The target is a type II toxin-antitoxin system RelE/ParE family toxin from Raoultibacter, possibly one domain of it.

Target sequence: MTVVKRTGTFNENVLAKVDSIRVLNEIERKIILLETVPSLGANDLPASIQHRFGTNVRRIVCPPFLIIYEYFEDADVVIVYDLIHGRQAY

Starting binder, an 84-residue minibinder: VSVSLEEIRDAMEAEDGDRLQELADRFAEAAKEKYKHRPDEIAEHAEALVRGLRRSRRRGRVSDDVWRLLDKVDRLEAELVALQ

Predicted complex (target, then binder):
Amino acid sequence: MTVVKRTGTFNENVLAKVDSIRVLNEIERKIILLETVPSLGANDLPASIQHRFGTNVRRIVCPPFLIIYEYFEDADVVIVYDLIHGRQAY
Amino acid sequence: VSVSLEEIRDAMEAEDGDRLQELADRFAEAAKEKYKHRPDEIAEHAEALVRGLRRSRRRGRVSDDVWRLLDKVDRLEAELVALQ
Repeated sequence: MTVVKRTGTFNENVLAKVDSIRVLNEIERKIILLETVPSLGANDLPASIQHRFGTNVRRIVCPPFLIIYEYFEDADVVIVYDLIHGRQAY
Repeated sequence: VSVSLEEIRDAMEAEDGDRLQELADRFAEAAKEKYKHRPDEIAEHAEALVRGLRRSRRRGRVSDDVWRLLDKVDRLEAELVALQ
């Protein structure tokens, strides 16, 4: 089973930015899914995000947010880096 | 017990499985102390690196994602030093 780790930045931004229990539950559901489907997210992030997190990051959309994470296949670890508003991904 | 990232890099280049296991164990202990009061991002990457090193021994090769983990720990340490 893939180990999923959350950074402090991600946790802080969930607390600071998410004000809907519905959205919060959806975010949590997606994070849990990464334990079984770590390649779920798309690898199509803009250059500004890749500059900050590297070219191997993936995103899952939970409107209005993106969950930014990286999967390290042979280590079998997901690190969830951040929660950002879709407008900021530009 | 100290372990330099250079020692780890050298063992990864050589694909020396016994040394990778030894360094992973030593780094796991060193990282607990070194990063216990620091932002959890470096701690999370260090734990992932240890896991990757141990799995590399079992596979007999070092994959690109383990190299990425080493590079990320190295970068994050440099950022930590710059804050001092």

Every structure and outcome here reflects how a computational model saw the interface, and none was measured in a laboratory.

The first variant changed E to L at position 47, in the binder's third helix, where the glutamate formed a salt bridge with target K5. It ranked far lower than the starting design, which remained the incumbent. The model could not place this binder reliably. Leucine cannot pair with a lysine's charge, so the lost bridge was a likely cause.

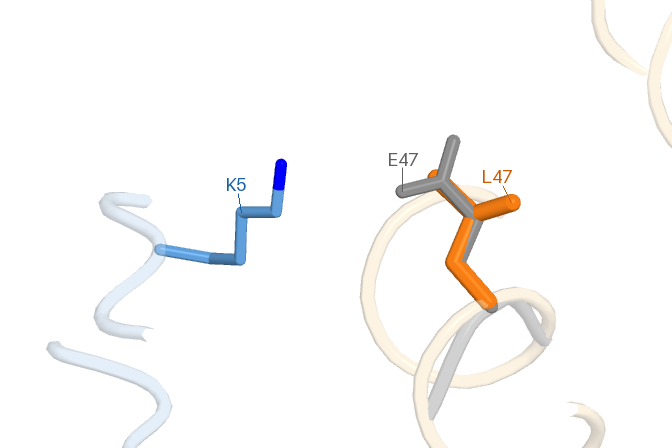
E to L at position 47 beside target K5, with the old side chain in gray, the new one in orange and target residues in blue. Dashes in these pictures mark polar contacts in a single prediction; only those that persist from model to model count as bonds in the text.

Next came D to N at position 65, in the fourth helix. The aspartate lay against target F72 and D74 and hydrogen-bonded to the backbone of E73, D74 and A75, despite the like charge on D74. The mutation was predicted to weaken binding, and the complex became uncertain. A carboxylate may suit the backbone NH groups of this turn better than a neutral amide does.

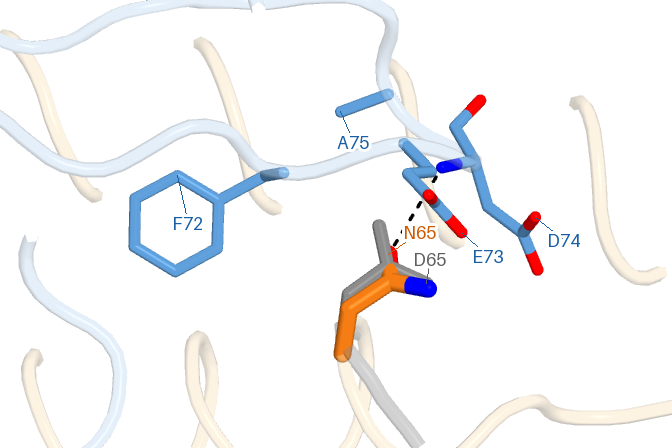
D to N at position 65, with target F72, E73, D74 and A75.

One helical turn along, R68 touched target N56 and F72 and made a salt bridge with E70. Changing R to Y at position 68 gave a variant that scored far below the incumbent. No dependable binding mode emerged. A ring could in principle stack on F72, but it offers E70 no countercharge.

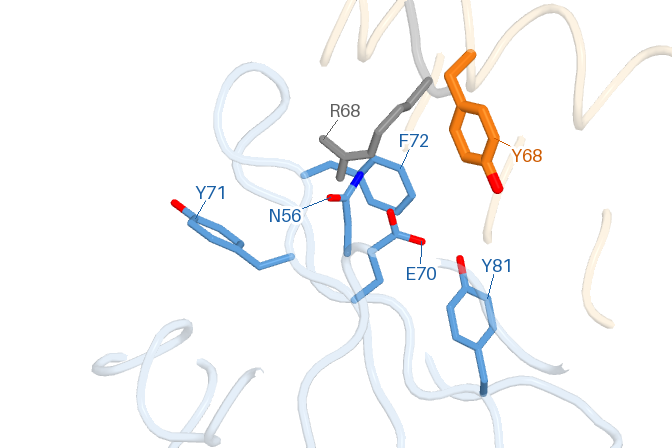
R to Y at position 68, with target N56, E70, Y71, F72 and Y81.

D to E at position 65 lengthened the side chain that bonded to the backbone of target E73 through A75. This variant was predicted to bind worse, and its placement was unclear. Since the charge was unchanged, the result suggested that aspartate's shorter reach also mattered.

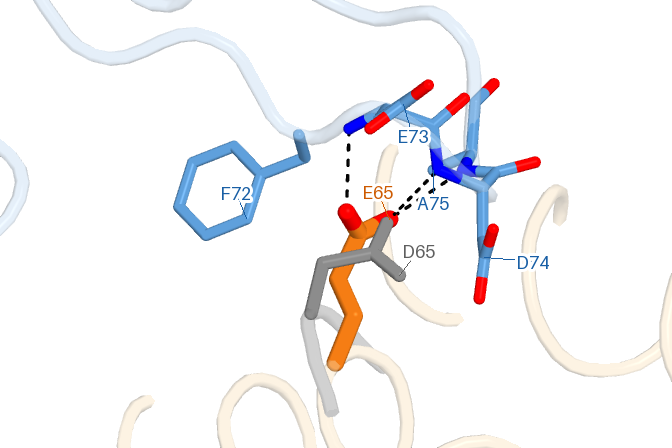
D to E at position 65, with target F72 through A75.

Another variant put R to T at position 68, replacing the arginine that met target N56, E70 and F72. It ranked lower, without a trustworthy model of the complex. Threonine is short and uncharged, and probably could neither cover F72 nor pair with E70.

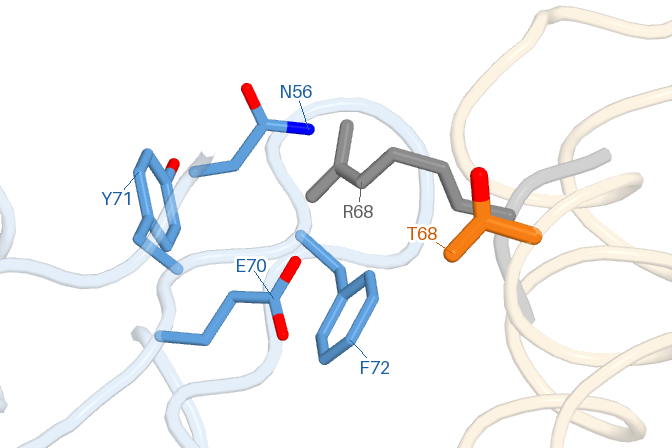
R to T at position 68, with target N56, E70, Y71 and F72.

In the third helix, R51 rested on target V3, A75 and V77, hydrogen-bonded to the A75 backbone and formed a salt bridge with D76. R to K at position 51 was predicted to impair binding. The docking was too uncertain to read new contacts. Lysine keeps the charge, so arginine's broad guanidinium, able to bond in several directions at once, may have been what counted.

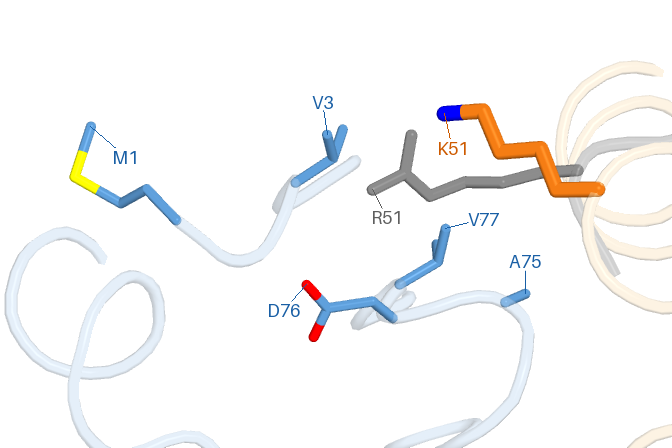
R to K at position 51, with target M1, V3, A75, D76 and V77.

D to H at position 40 altered a loop residue that only grazed target G8. The variant scored level with the incumbent and was not kept. The histidine settled against G8, and binder E47 added close contact with K5, but this extra surface apparently contributed little.

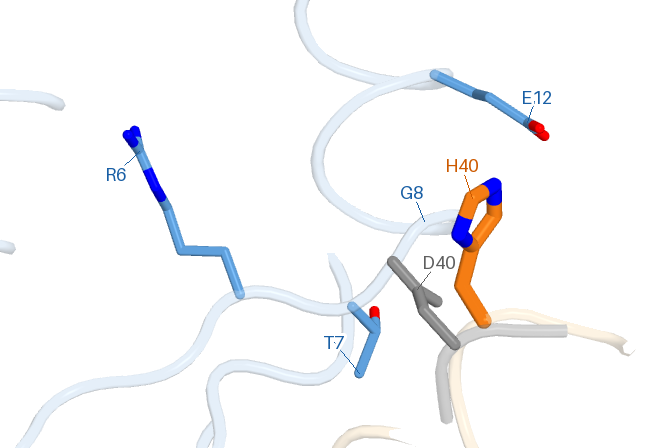
D to H at position 40, near target R6, T7, G8 and E12.

Three mutations then came together: R to N at position 55, R to Y at position 59 and S to A at position 63. R55 had bonded to the backbone of target D74 and touched A75, while R59 formed a salt bridge with D74 and S63 hydrogen-bonded to it. The variant was predicted to bind far worse and could not be positioned with confidence. Stripping so many partners from D74 was a plausible cause, though no single mutation could be blamed.

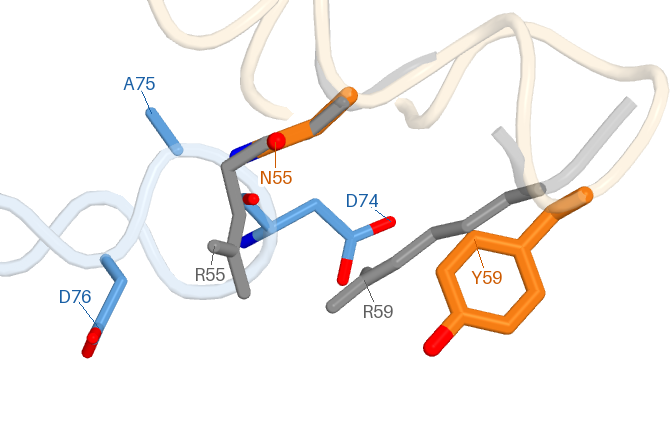
R to Y at position 59 and R to N at position 55, laid onto the earlier design's pose, with target D74, A75 and D76.

D to K at position 65 reversed the charge of the residue bonded to the target's E73 to A75 turn. It scored far below the incumbent, leaving the binding mode unresolved. Lysine might seem a match for these acidic neighbors, but it cannot accept hydrogen bonds from backbone NH groups. Together with asparagine and glutamate, it pointed to a need for a short carboxylate here.

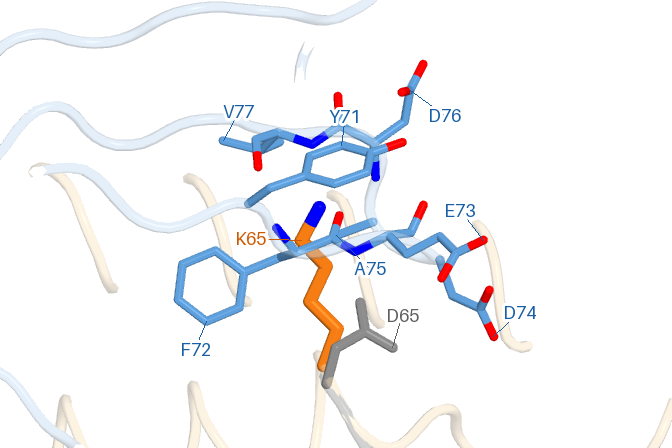
D to K at position 65, laid onto the earlier design's pose, with target Y71 through V77.

With R to V at position 68, a small hydrophobic residue replaced the arginine that spanned target N56, E70 and F72. Binding was predicted to weaken sharply, and no reliable complex was obtained. Like tyrosine and threonine, valine lacks a positive charge for E70, which may explain all three results.

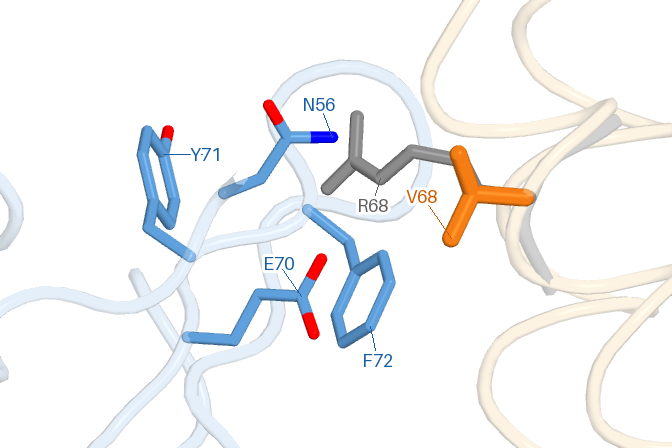
R to V at position 68, with target N56, E70, Y71 and F72.

E to L at position 44, in the third helix, replaced a glutamate that lay along target K5 and formed a salt bridge with it. The variant ranked higher and became the incumbent. The leucine touched both K5 and T7, and binder K72 gained a hydrogen bond to target Y81. Covering the nonpolar parts of K5 and T7 was probably worth more than this bridge, with binder E47 still available to pair with the lysine.

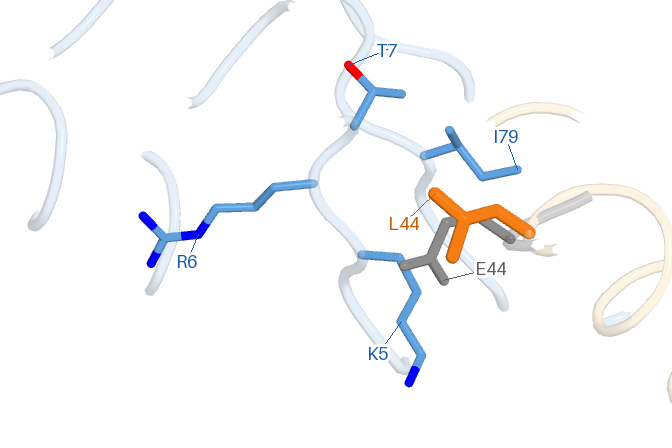
E to L at position 44, with target K5, R6, T7 and I79.

On that background, a variant combined E to Q at position 41, R to E at position 59 and S to N at position 63. E41 had touched target Y81, R59 had formed a salt bridge with D74, and S63 had hydrogen-bonded to D74. The combination was predicted to impair binding. Q41 lay against T7 instead and N63 kept the hydrogen bond, while E59 put a negative charge close to D74. That repulsion was the likeliest cause, although it was not tested alone.

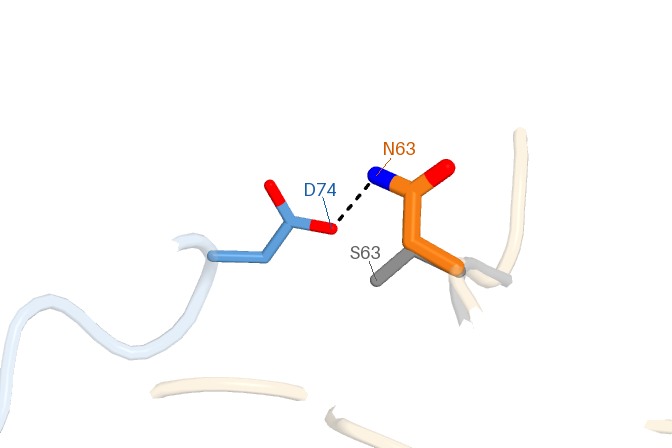
S to N at position 63, with target D74.

P to E at position 39 changed a loop residue that had no consistent contact with the target. This mutation was predicted to strengthen binding and was carried forward. E39 lay against target G8 and made a backbone-to-backbone hydrogen bond with it, while binder D40 lost its bond to the G8 backbone. Binder L44 also reached I79, and R68 bonded to N56. Removing the proline may have let the loop settle more closely, so the gain need not have come from the new charge.

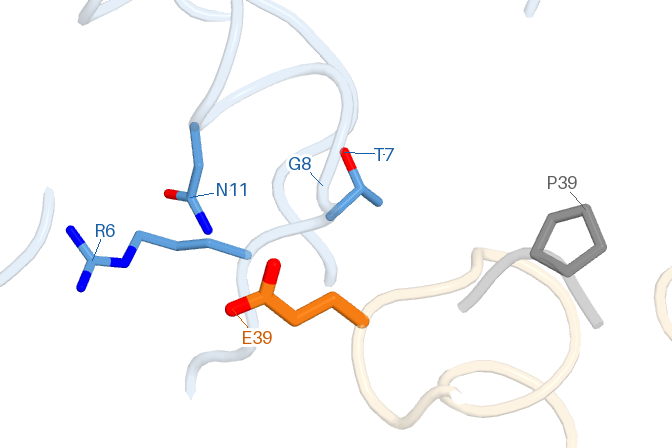
P to E at position 39, with the old binder laid onto the new pose, near target R6, T7, G8 and N11.

L to R at position 44 replaced the leucine that now covered target K5, T7 and I79. The variant ranked far lower. The arginine touched R6 and T7 but left K5 and I79, and contacts shifted along the helix, with binder R59 losing a bond to the D74 backbone. A positive charge beside K5 and R6, in place of a hydrophobic contact, was probably a poor fit.

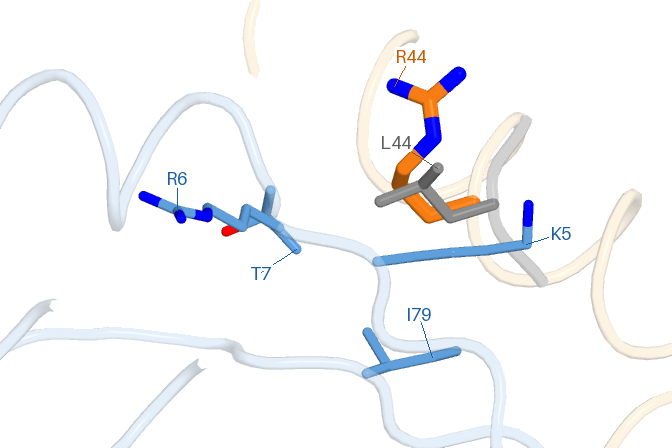
L to R at position 44, with target K5, R6, T7 and I79.

R to M at position 55 exchanged the arginine that bonded to the backbone of target D74 and touched A75. Predicted binding was essentially unchanged, and the incumbent stayed. The methionine rested on D74, while binder R51 lost its salt bridge with D76 and R59 its bond to the D74 backbone. The charge at position 55 therefore appeared dispensable.

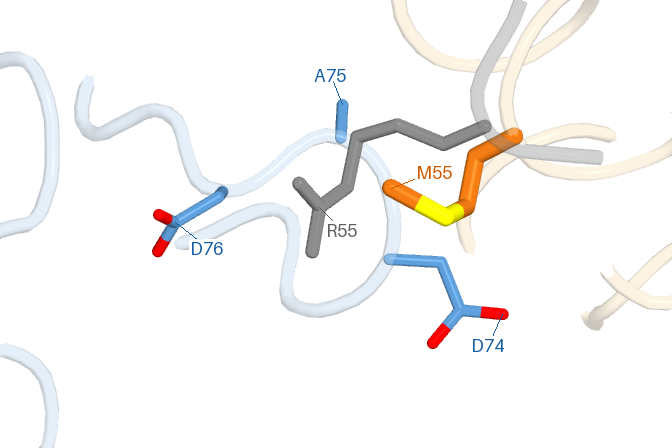
R to M at position 55, with target D74, A75 and D76.

The next variant carried E to S at position 39, L to R at position 44 and A to Q at position 48. The old residues had met target G8, the K5, T7 and I79 patch, and V77, respectively. It scored far below the incumbent, with no credible docked arrangement. Arginine at 44 had been very costly alone and could account for this, so little was learned about the other two mutations.

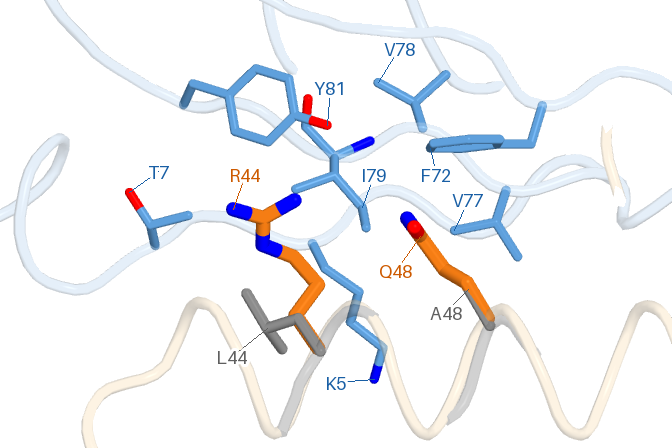
L to R at position 44 and A to Q at position 48, laid onto the earlier design's pose, with target residues including K5, T7, V77 and I79.

R to V at position 51, R to N at position 68 and K to I at position 72 were then made together. R51 had engaged target A75, D76 and V77, and R68 had engaged N56, E70 and F72. K72 had formed a salt bridge with E70 and bonded to Y81 and the F53 backbone. The variant was predicted to bind worse. V51 touched only A75, N68 hydrogen-bonded to E70 and I72 leaned on F72, while binder D65 lost its bond to the A75 backbone. Losing the salt bridges to E70 and D76 probably outweighed these replacements.

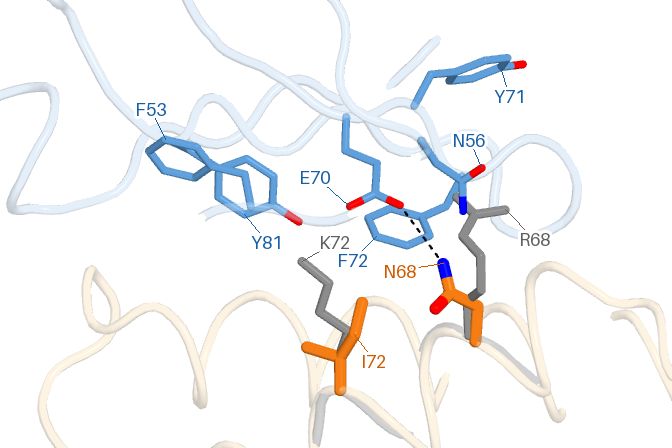
R to N at position 68 and K to I at position 72, with target F53, N56, E70, Y71, F72 and Y81.

Another set joined R to Y at position 54, R to M at position 55 and L to N at position 76. Of these binder residues, only R55 had steady contacts, with target A75 and the D74 backbone. The variant scored above the incumbent and replaced it. Y54 and N76 made no lasting contact, and M55 only brushed D74. Binder R51 gained a bond to the D76 backbone, but close contacts with A75, V77 and I79 were lost by binder R51, A48 and H45, respectively. The contacts did not explain the gain, and methionine at 55 had made no difference alone.

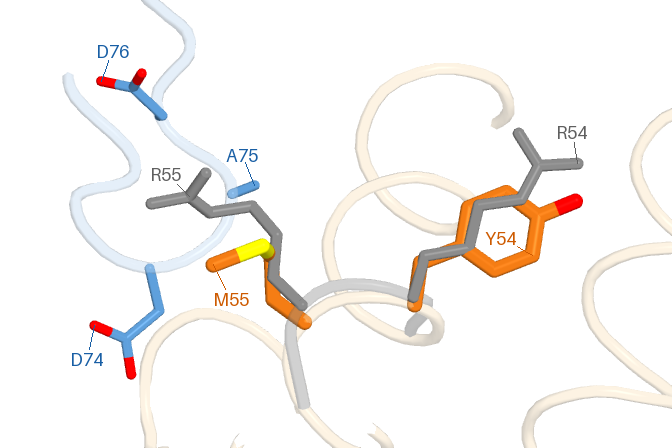
R to M at position 55 and R to Y at position 54, with target D74, A75 and D76.

That variant was the best overall, ranking far higher than the start with a confidently predicted interface. It carried E39, L44, Y54, M55 and N76.

Final binder: VSVSLEEIRDAMEAEDGDRLQELADRFAEAAKEKYKHREDEIALHAEALVRGLYMSRRRGRVSDDVWRLLDKVDRNEAELVALQ

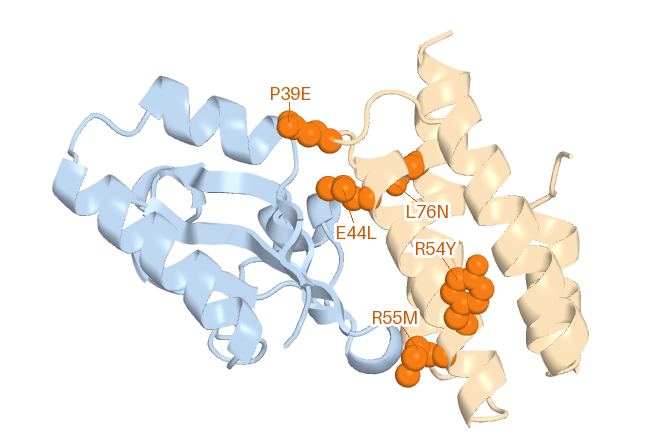
The whole final complex, with the target in pale blue, the binder in pale orange and side chains that differ from the start as orange spheres.

Against this target, the predictions favored a binder that gripped both the acidic stretch from E70 to D76 and the patch around K5. On the acidic side, they favored aspartate at binder position 65 for the backbone of the turn, arginine at 68 for E70 and F72, and arginine at 51 for A75 and D76. Binder K72 at E70, and R59 and S63 at D74, persisted too, although they were changed only in combinations. Binder L69 against F72, and E41 and H45 against Y81, completed the modelled interface.

Near K5, the predictions favored leucine at 44 over K5, T7 and I79, glutamate at 47 for the lysine's charge, and glutamate in place of proline at 39, with its backbone bonded to G8. Positions 40 and 55 each tolerated the single substitution tried. The changes to avoid, by these predictions, were arginine at 44, leucine at 47, uncharged residues at 68, probably an acid at 59, and even conservative swaps at 51 and 65.